Interviewer: The target is a predicted hydrolase of the alpha/beta superfamily, from Bacillota.

Target sequence: MVIKKDVLFTPANKTRGLHIYLPDNYNETNERYPVMYFFDGHNLFFDEDATYGKSWGLKDFLDGWGKDIIIVGLECGHEGNERLVEFCPYTFHGRFWGGTLNGTGHKTLQWMVSTLKPMIDLEYRTWPHREATGIAGSSMGGLMALCGAVCYNDCFSKAACVSSTVSPCMASVRRDIRSSSIQEDTRIYLSFGTEEAFLPDPSDPMKSLTAIHNLTVQKDLIERGVRTDLYCQIGGGHNEASWELQIPRFMDFLWR

Starting binder: DPVITKSEFEKLLKLAEELVKENGDDFDFDDDDEDDDLYRLISFAIVMYDYFSHTGSDEFKLF

Here is the predicted structure of the unmutated complex.
Amino acid sequence: MVIKKDVLFTPANKTRGLHIYLPDNYNETNERYPVMYFFDGHNLFFDEDATYGKSWGLKDFLDGWGKDIIIVGLECGHEGNERLVEFCPYTFHGRFWGGTLNGTGHKTLQWMVSTLKPMIDLEYRTWPHREATGIAGSSMGGLMALCGAVCYNDCFSKAACVSSTVSPCMASVRRDIRSSSIQEDTRIYLSFGTEEAFLPDPSDPMKSLTAIHNLTVQKDLIERGVRTDLYCQIGGGHNEASWELQIPRFMDFLWR
Amino acid sequence: DPVITKSEFEKLLKLAEELVKENGDDFDFDDDDEDDDLYRLISFAIVMYDYFSHTGSDEFKLF
Repeated sequence: MVIKKDVLFTPANKTRGLHIYLPDNYNETNERYPVMYFFDGHNLFFDEDATYGKSWGLKDFLDGWGKDIIIVGLECGHEGNERLVEFCPYTFHGRFWGGTLNGTGHKTLQWMVSTLKPMIDLEYRTWPHREATGIAGSSMGGLMALCGAVCYNDCFSKAACVSSTVSPCMASVRRDIRSSSIQEDTRIYLSFGTEEAFLPDPSDPMKSLTAIHNLTVQKDLIERGVRTDLYCQIGGGHNEASWELQIPRFMDFLWR
Repeated sequence: DPVITKSEFEKLLKLAEELVKENGDDFDFDDDDEDDDLYRLISFAIVMYDYFSHTGSDEFKLF
């Protein structure tokens, strides 16, 4: 079942929506469950809630998956550049921006660790330890998931980083992987689609700019002892329909 | 506040792809210098692609 509720997002002093999936038998047992925090919660479960009218179909997958988990979907800010700024852990400089993009993604992650997770662990029957806690998202939300598992590894042991916006941030991402405390039981899924890849090579889908950068991130994570799965989705685009097809792969990799 | 529309971005992305094709022999994927103007243009295009693909907006406000 999916519960919709509001939470105070203190970094912006604004109300944000949560879309929370509970196993169908949640009210019939006293079991505790692992938790995965997922960016863009409004796009996860129902087409009528999704920005472009197509969800990830995550509810239908989870109802048939055979393993029980709680999903906490955090809705993004919908005004102006809120999503871009709040889901960006880094600062971008340069003439093309008209100024400086000062990302507040670390404030978002700090709020998730210090406020959201304690609230969820108090209100719901969770396993609150890091080994049962994951983070996931796509695009800028995928970059946030990567930053969460790397820079907040004492909280998140598992990440699904789908079509993540790593290419503009390679120096920062690589510095964070190199300098952070990351436990070797950490699992990180990385993916990109061939139809969204930048600077594609018509002879080899693994030679696009997107592929090269995802391979570099994977290599750095492996050197830190992280278990990884990098998936090149042939025919995959930058959309929920393509990402839906990846759910069985990353959920099995992260949780089984 | 200056803005970029989705239509203007689509033209910019096409221009960026053309510039990479014109400089293909000089562009080094393995040496991603963040000070390189072509790298900065591609990076901006990638972030704008994410913005227009995810927010449902027809406009992006410059900072």

Designer: Every structure and effect discussed here is computed, not measured.

Interviewer: True or false: with p.Ile42Leu + p.Ser43Leu, the binder no longer binds as well as the starting design.

Designer: False; it is predicted to bind better, and becomes the parent. Both positions lie in the binder's second helix. Ile42 has no steady contact, whereas leucine grazes the target's Leu199 and Leu209. Leu43 rests against target Pro168, as serine did. More nonpolar surface plausibly suits these neighbours, but neither mutation can be credited alone.

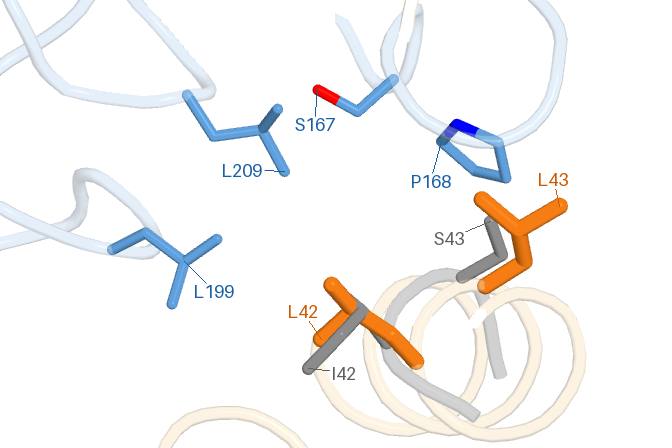
The p.Ile42Leu + p.Ser43Leu sites near target Pro168, Leu199 and Leu209, with old side chains gray, new ones orange and target residues blue. Each close-up shows one of several predicted models, with close polar atoms joined by dashes; some don't hold up in repeat predictions, and the text doesn't count them.

Interviewer: Could p.Phe52Ser boost binding?

Designer: No, predicted binding falls sharply. Phe52, in the second helix, hydrogen-bonds through its backbone to target Tyr52, and the serine variant cannot be placed reliably. Serine could make that same bond, so the contacts leave this unexplained.

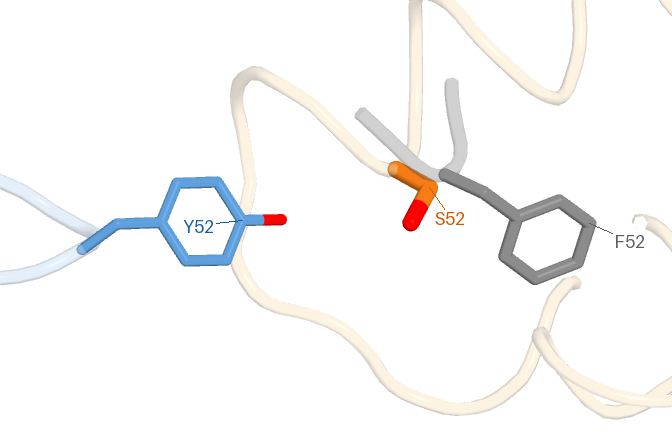
The p.Phe52Ser site with target Tyr52.

Interviewer: Could p.Ile46Gln weaken the interaction?

Designer: Yes, the prediction is weaker. Ile46, in the same helix, lies against target Pro168 and Phe198. Glutamine keeps Phe198, reaches Thr165 and hydrogen-bonds to Ser167 and the Val166 backbone, but gives up Pro168. Binder Arg40 and Phe44 also leave target Phe96, though Phe44 gains Phe92. The polar bonds apparently don't repay the lost packing.

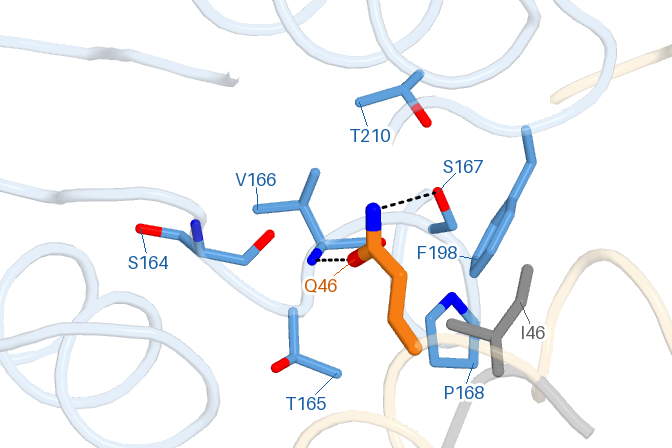
The p.Ile46Gln site with target Val166, Ser167, Pro168 and Phe198.

Interviewer: Is p.Ile46Phe + p.Ser53Tyr tolerated without loss of affinity?

Designer: No, predicted affinity drops. Phe46 keeps isoleucine's partners and adds target Ser167 and Leu209. Further along the helix, Ser53 only brushes target Tyr52 and His238. Tyrosine presses against both, plus Asn239, Glu240 and Trp243, and hydrogen-bonds to Tyr52 and Glu240. Either ring might crowd the site, but the pair doesn't tell us which.

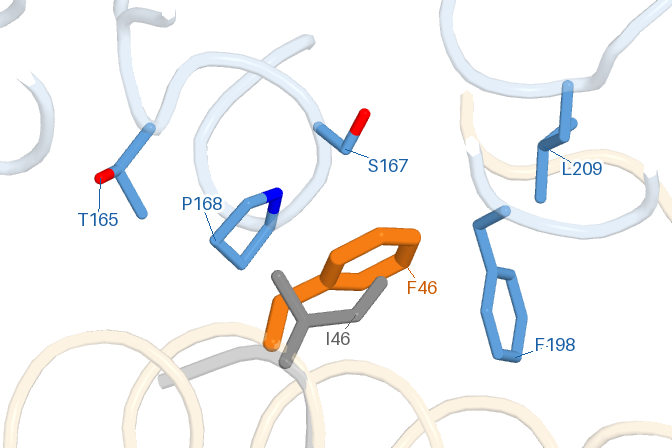
Position 46 in p.Ile46Phe, with target Ser167, Pro168, Phe198 and Leu209.

Interviewer: True or false: with p.Tyr49Arg, the binder no longer binds as well as the parent.

Designer: False; modelled binding improves, making this the new parent. Tyr49, in the second helix, lies against target Phe198 and His238. Arginine retains both, hydrogen-bonds to His238 and the Glu196 backbone, and forms a salt bridge with Glu196. Pairing with that acid probably helps, even though binder His54 loses target Trp243.

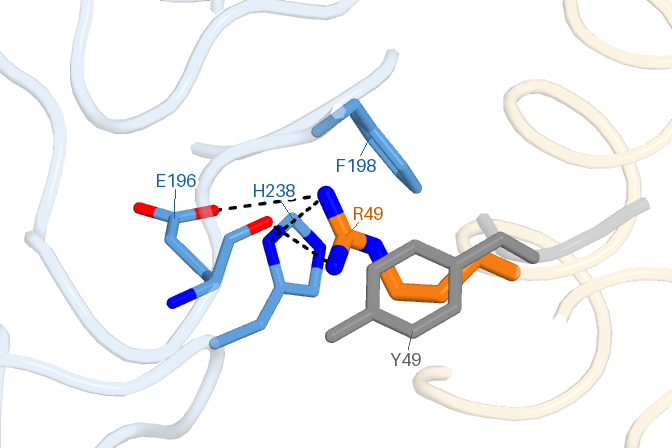
The p.Tyr49Arg site with target Glu196, Phe198 and His238.

Interviewer: Could p.Leu62Met boost binding?

Designer: No, binding is expected to stay about level, so the parent stands. Leu62, in the binder's terminal loop, skims target Phe96, Trp97 and Gly98. Methionine settles more closely against the two rings, while binder Val47 loses target Leu84. These nonpolar side chains seem interchangeable here.

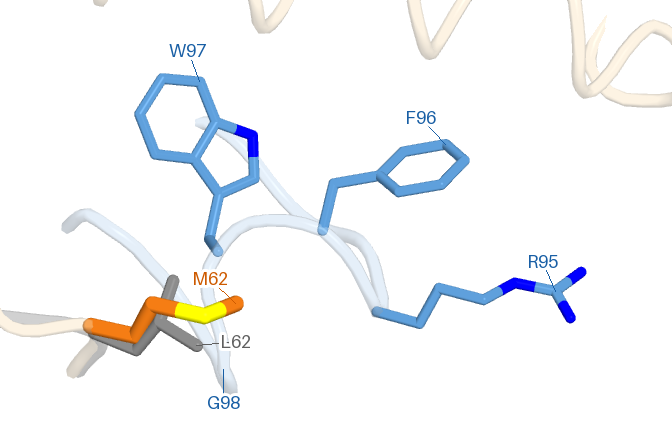
The p.Leu62Met site with target Phe96, Trp97 and Gly98.

Interviewer: Could p.Asp50Thr weaken the interaction?

Designer: Yes, the modelled interaction weakens. Asp50, in the second helix, forms a salt bridge with target Arg83 and hydrogen-bonds to Ser139 and the Met140 backbone. Threonine preserves the hydrogen bonds but not the bridge, which suggests that the charge matters.

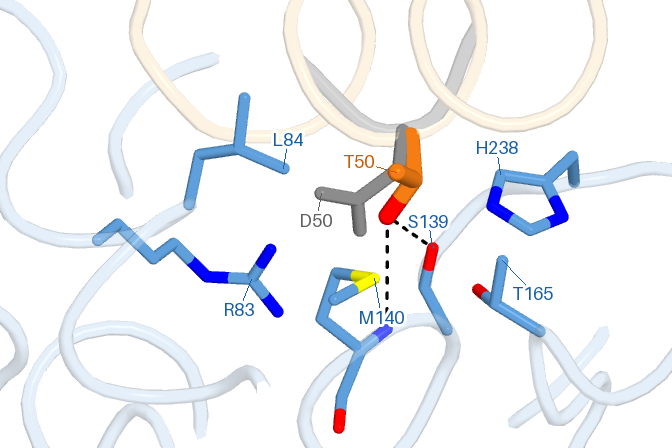
The p.Asp50Thr site with target Arg83, Ser139 and Met140.

Interviewer: Is p.Thr55Asn tolerated without loss of affinity?

Designer: Yes, with predicted affinity about unchanged, and it isn't carried forward. Thr55, in the loop after the second helix, makes only glancing contact with target Thr51 and Tyr52. Asparagine instead hydrogen-bonds to the target's Gly80 backbone, perhaps merely replacing a bond to water.

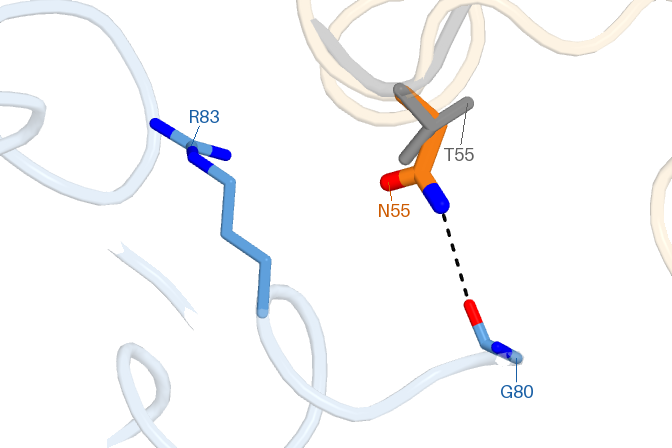
The p.Thr55Asn site with target Gly80 and Arg83.

Interviewer: True or false: with p.Leu62Asn, the binder no longer binds as well as the parent.

Designer: True, it is predicted to bind far less well. Asparagine sits against target Trp97 and Gly98 but misses Phe96, and binder Glu17 and Val47 lose target Phe198 and Leu84, respectively. Since leucine and methionine both serve, a polar amide probably suits this aromatic patch poorly.

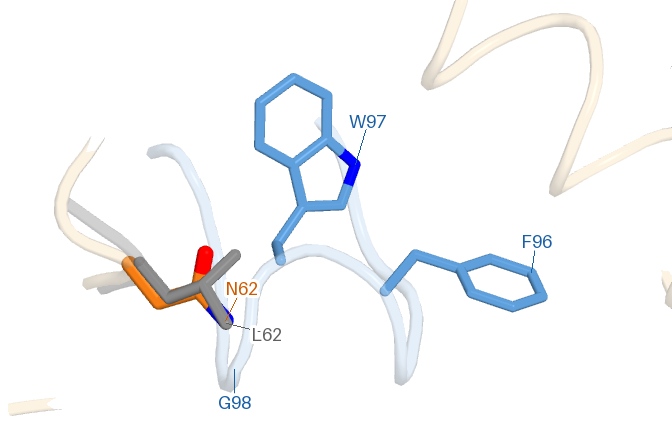
The p.Leu62Asn site with target Phe96, Trp97 and Gly98.

Interviewer: Could p.Arg40Tyr boost binding?

Designer: No, predicted binding declines. In the parent, Arg40, early in the second helix, hydrogen-bonds to the target's His93 backbone. Tyrosine trades this for contact with Gly94 and Phe96, and binder Glu17 loses target Phe198. A rigid ring may fit awkwardly here.

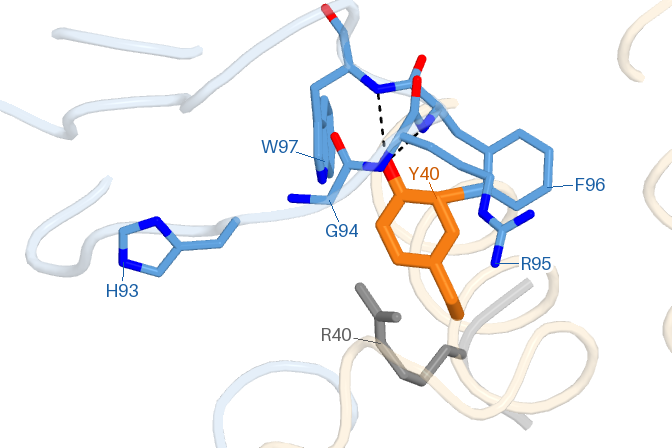
The p.Arg40Tyr site with target His93, Gly94 and Phe96.

Interviewer: Could p.Ser53His weaken the interaction?

Designer: Yes, it is expected to. Where serine hardly engages, histidine meets target Tyr52, His238, Asn239 and Trp243, with hydrogen bonds to Tyr52, Glu240 and the His238 backbone. Elsewhere, binder Asp30 loses its salt bridge to target Arg174. Both variants with a ring at 53 fare worse, so bulk there may shift the binder unfavourably.

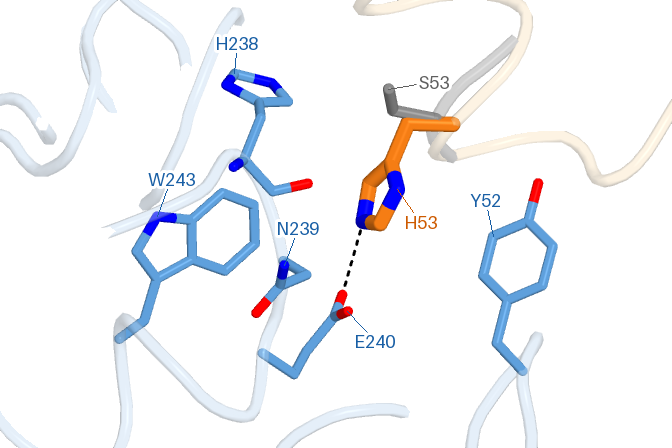
The p.Ser53His site with target Tyr52, His238, Glu240 and Trp243.

Interviewer: Is p.Phe29Leu + p.Arg49Ser tolerated without loss of affinity?

Designer: No, much of the predicted affinity goes. Phe29, in a binder loop, lies against target Ile212 and His213, whereas leucine meets Leu209. Ser49 gives up arginine's bonds to target Glu196 and His238 and scarcely reaches Phe198. That loss is a plausible cause, though the loop change may contribute.

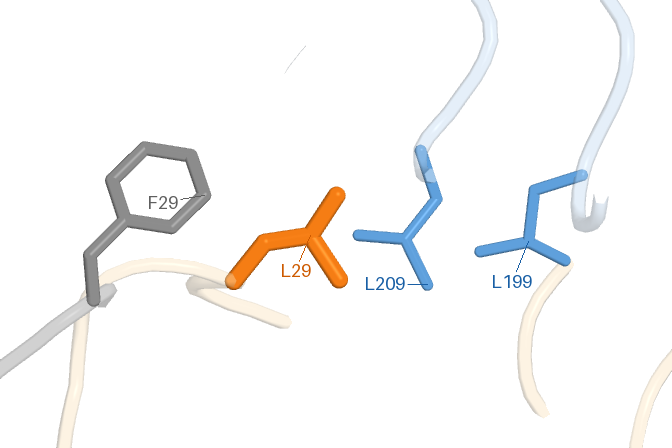
The p.Phe29Leu site with target Leu199 and Leu209, the old binder laid onto the new pose.

Interviewer: True or false: with p.Glu17Ala + p.Phe60Asn, the binder no longer binds as well as the parent.

Designer: True, predicted binding is far poorer, with no dependable placement on the target. In the parent, Glu17 of the first helix touches target Phe198 and Leu199 and hydrogen-bonds to the latter's backbone. Phe60, on the second strand, leans on target Asn81 and Leu84. Losing either support could matter.

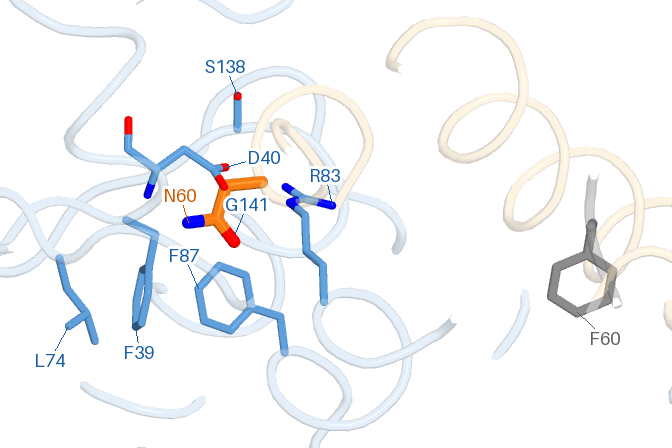
The p.Phe60Asn site with target Asp40, Arg83 and Phe87, the variant laid onto the parent's pose.

Interviewer: Could p.Arg40Gln boost binding?

Designer: Yes, it is predicted to, and this becomes the parent. Glutamine exchanges the bond to target His93 for packing against Arg95 and Phe96. The first helix adjusts too: binder Ala16 and Val20 gain target Phe198, Val20 gains Pro200, and Glu17 and Val20 release Leu199. Removing positive charge beside Arg95 may help, but tyrosine does that too, so glutamine's slimmer, flexible shape probably counts.

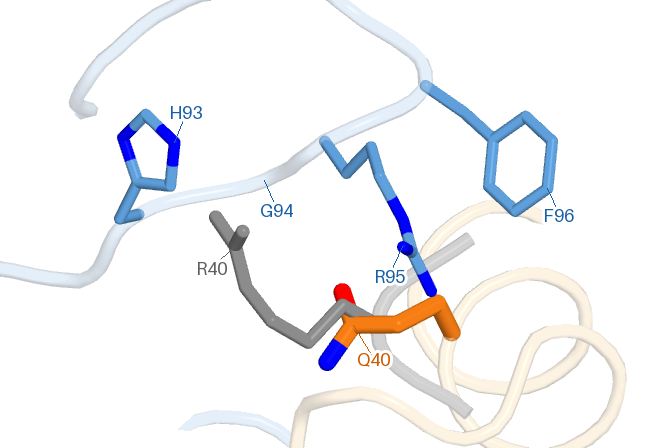
The p.Arg40Gln site with target His93, Arg95 and Phe96.

Interviewer: Could p.Leu43Ser + p.Lys61Asn weaken the interaction?

Designer: Yes, greatly, by the prediction. Leu43 covers target Ser167 and Pro168, while serine keeps only Pro168. On the second strand, Lys61 just grazes target Asn81, whereas asparagine bonds to it through the backbone. The first helix also reverts to its earlier contacts. A role for Leu43 would agree with the first round, but neither round isolates it.

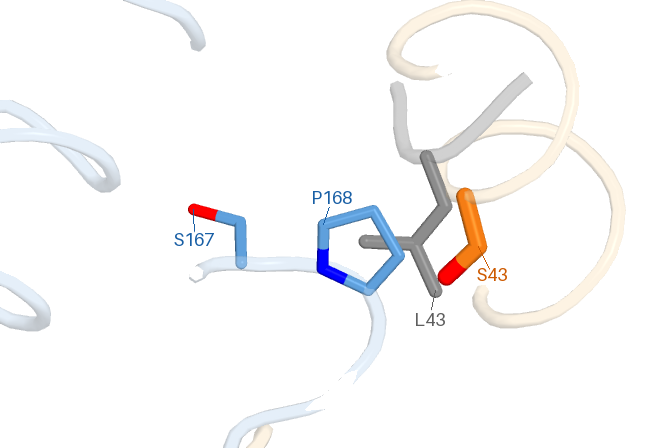
Position 43 in p.Leu43Ser, with target Ser167 and Pro168.

Interviewer: Which design comes out best overall?

Designer: The one carrying p.Arg40Gln + p.Ile42Leu + p.Ser43Leu + p.Tyr49Arg, predicted to bind far better than the start, with a confidently modelled interface.

Final binder: DPVITKSEFEKLLKLAEELVKENGDDFDFDDDDEDDDLYQLLLFAIVMRDYFSHTGSDEFKLF

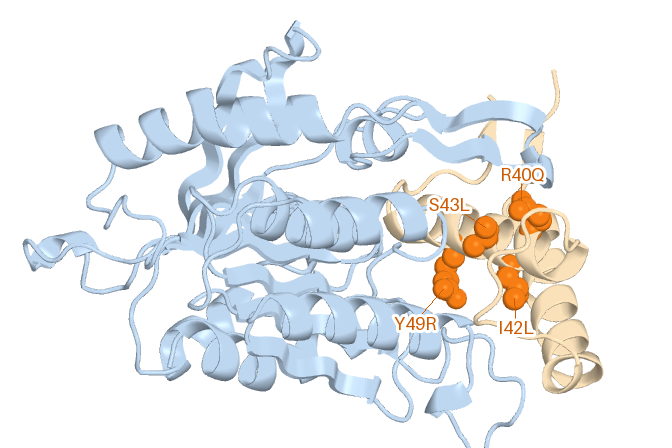
The whole final complex, target pale blue and binder pale orange, with side chains that differ from the start as orange spheres.

Interviewer: What does this target want from a binder?

Designer: The predictions favor a second helix whose nonpolar Leu42, Leu43, Phe44, Ile46 and Val47 cover the target's Phe96, Trp97, Pro168, Phe198 and Leu209. Alongside, they favor binder Asp50 facing target Arg83, binder Arg49 facing target Glu196, and a neutral, flexible glutamine at 40.

They also favor keeping Phe52, a small residue at 53, and leucine or methionine at 62. Binder Glu17, Phe29 and Phe60 look worth retaining, though each changes only as part of a pair. They disfavor rings at 40 or 53, polar amides at 46 or 62, and losing the charge at 50. Extra contacts alone do not guarantee better predicted binding.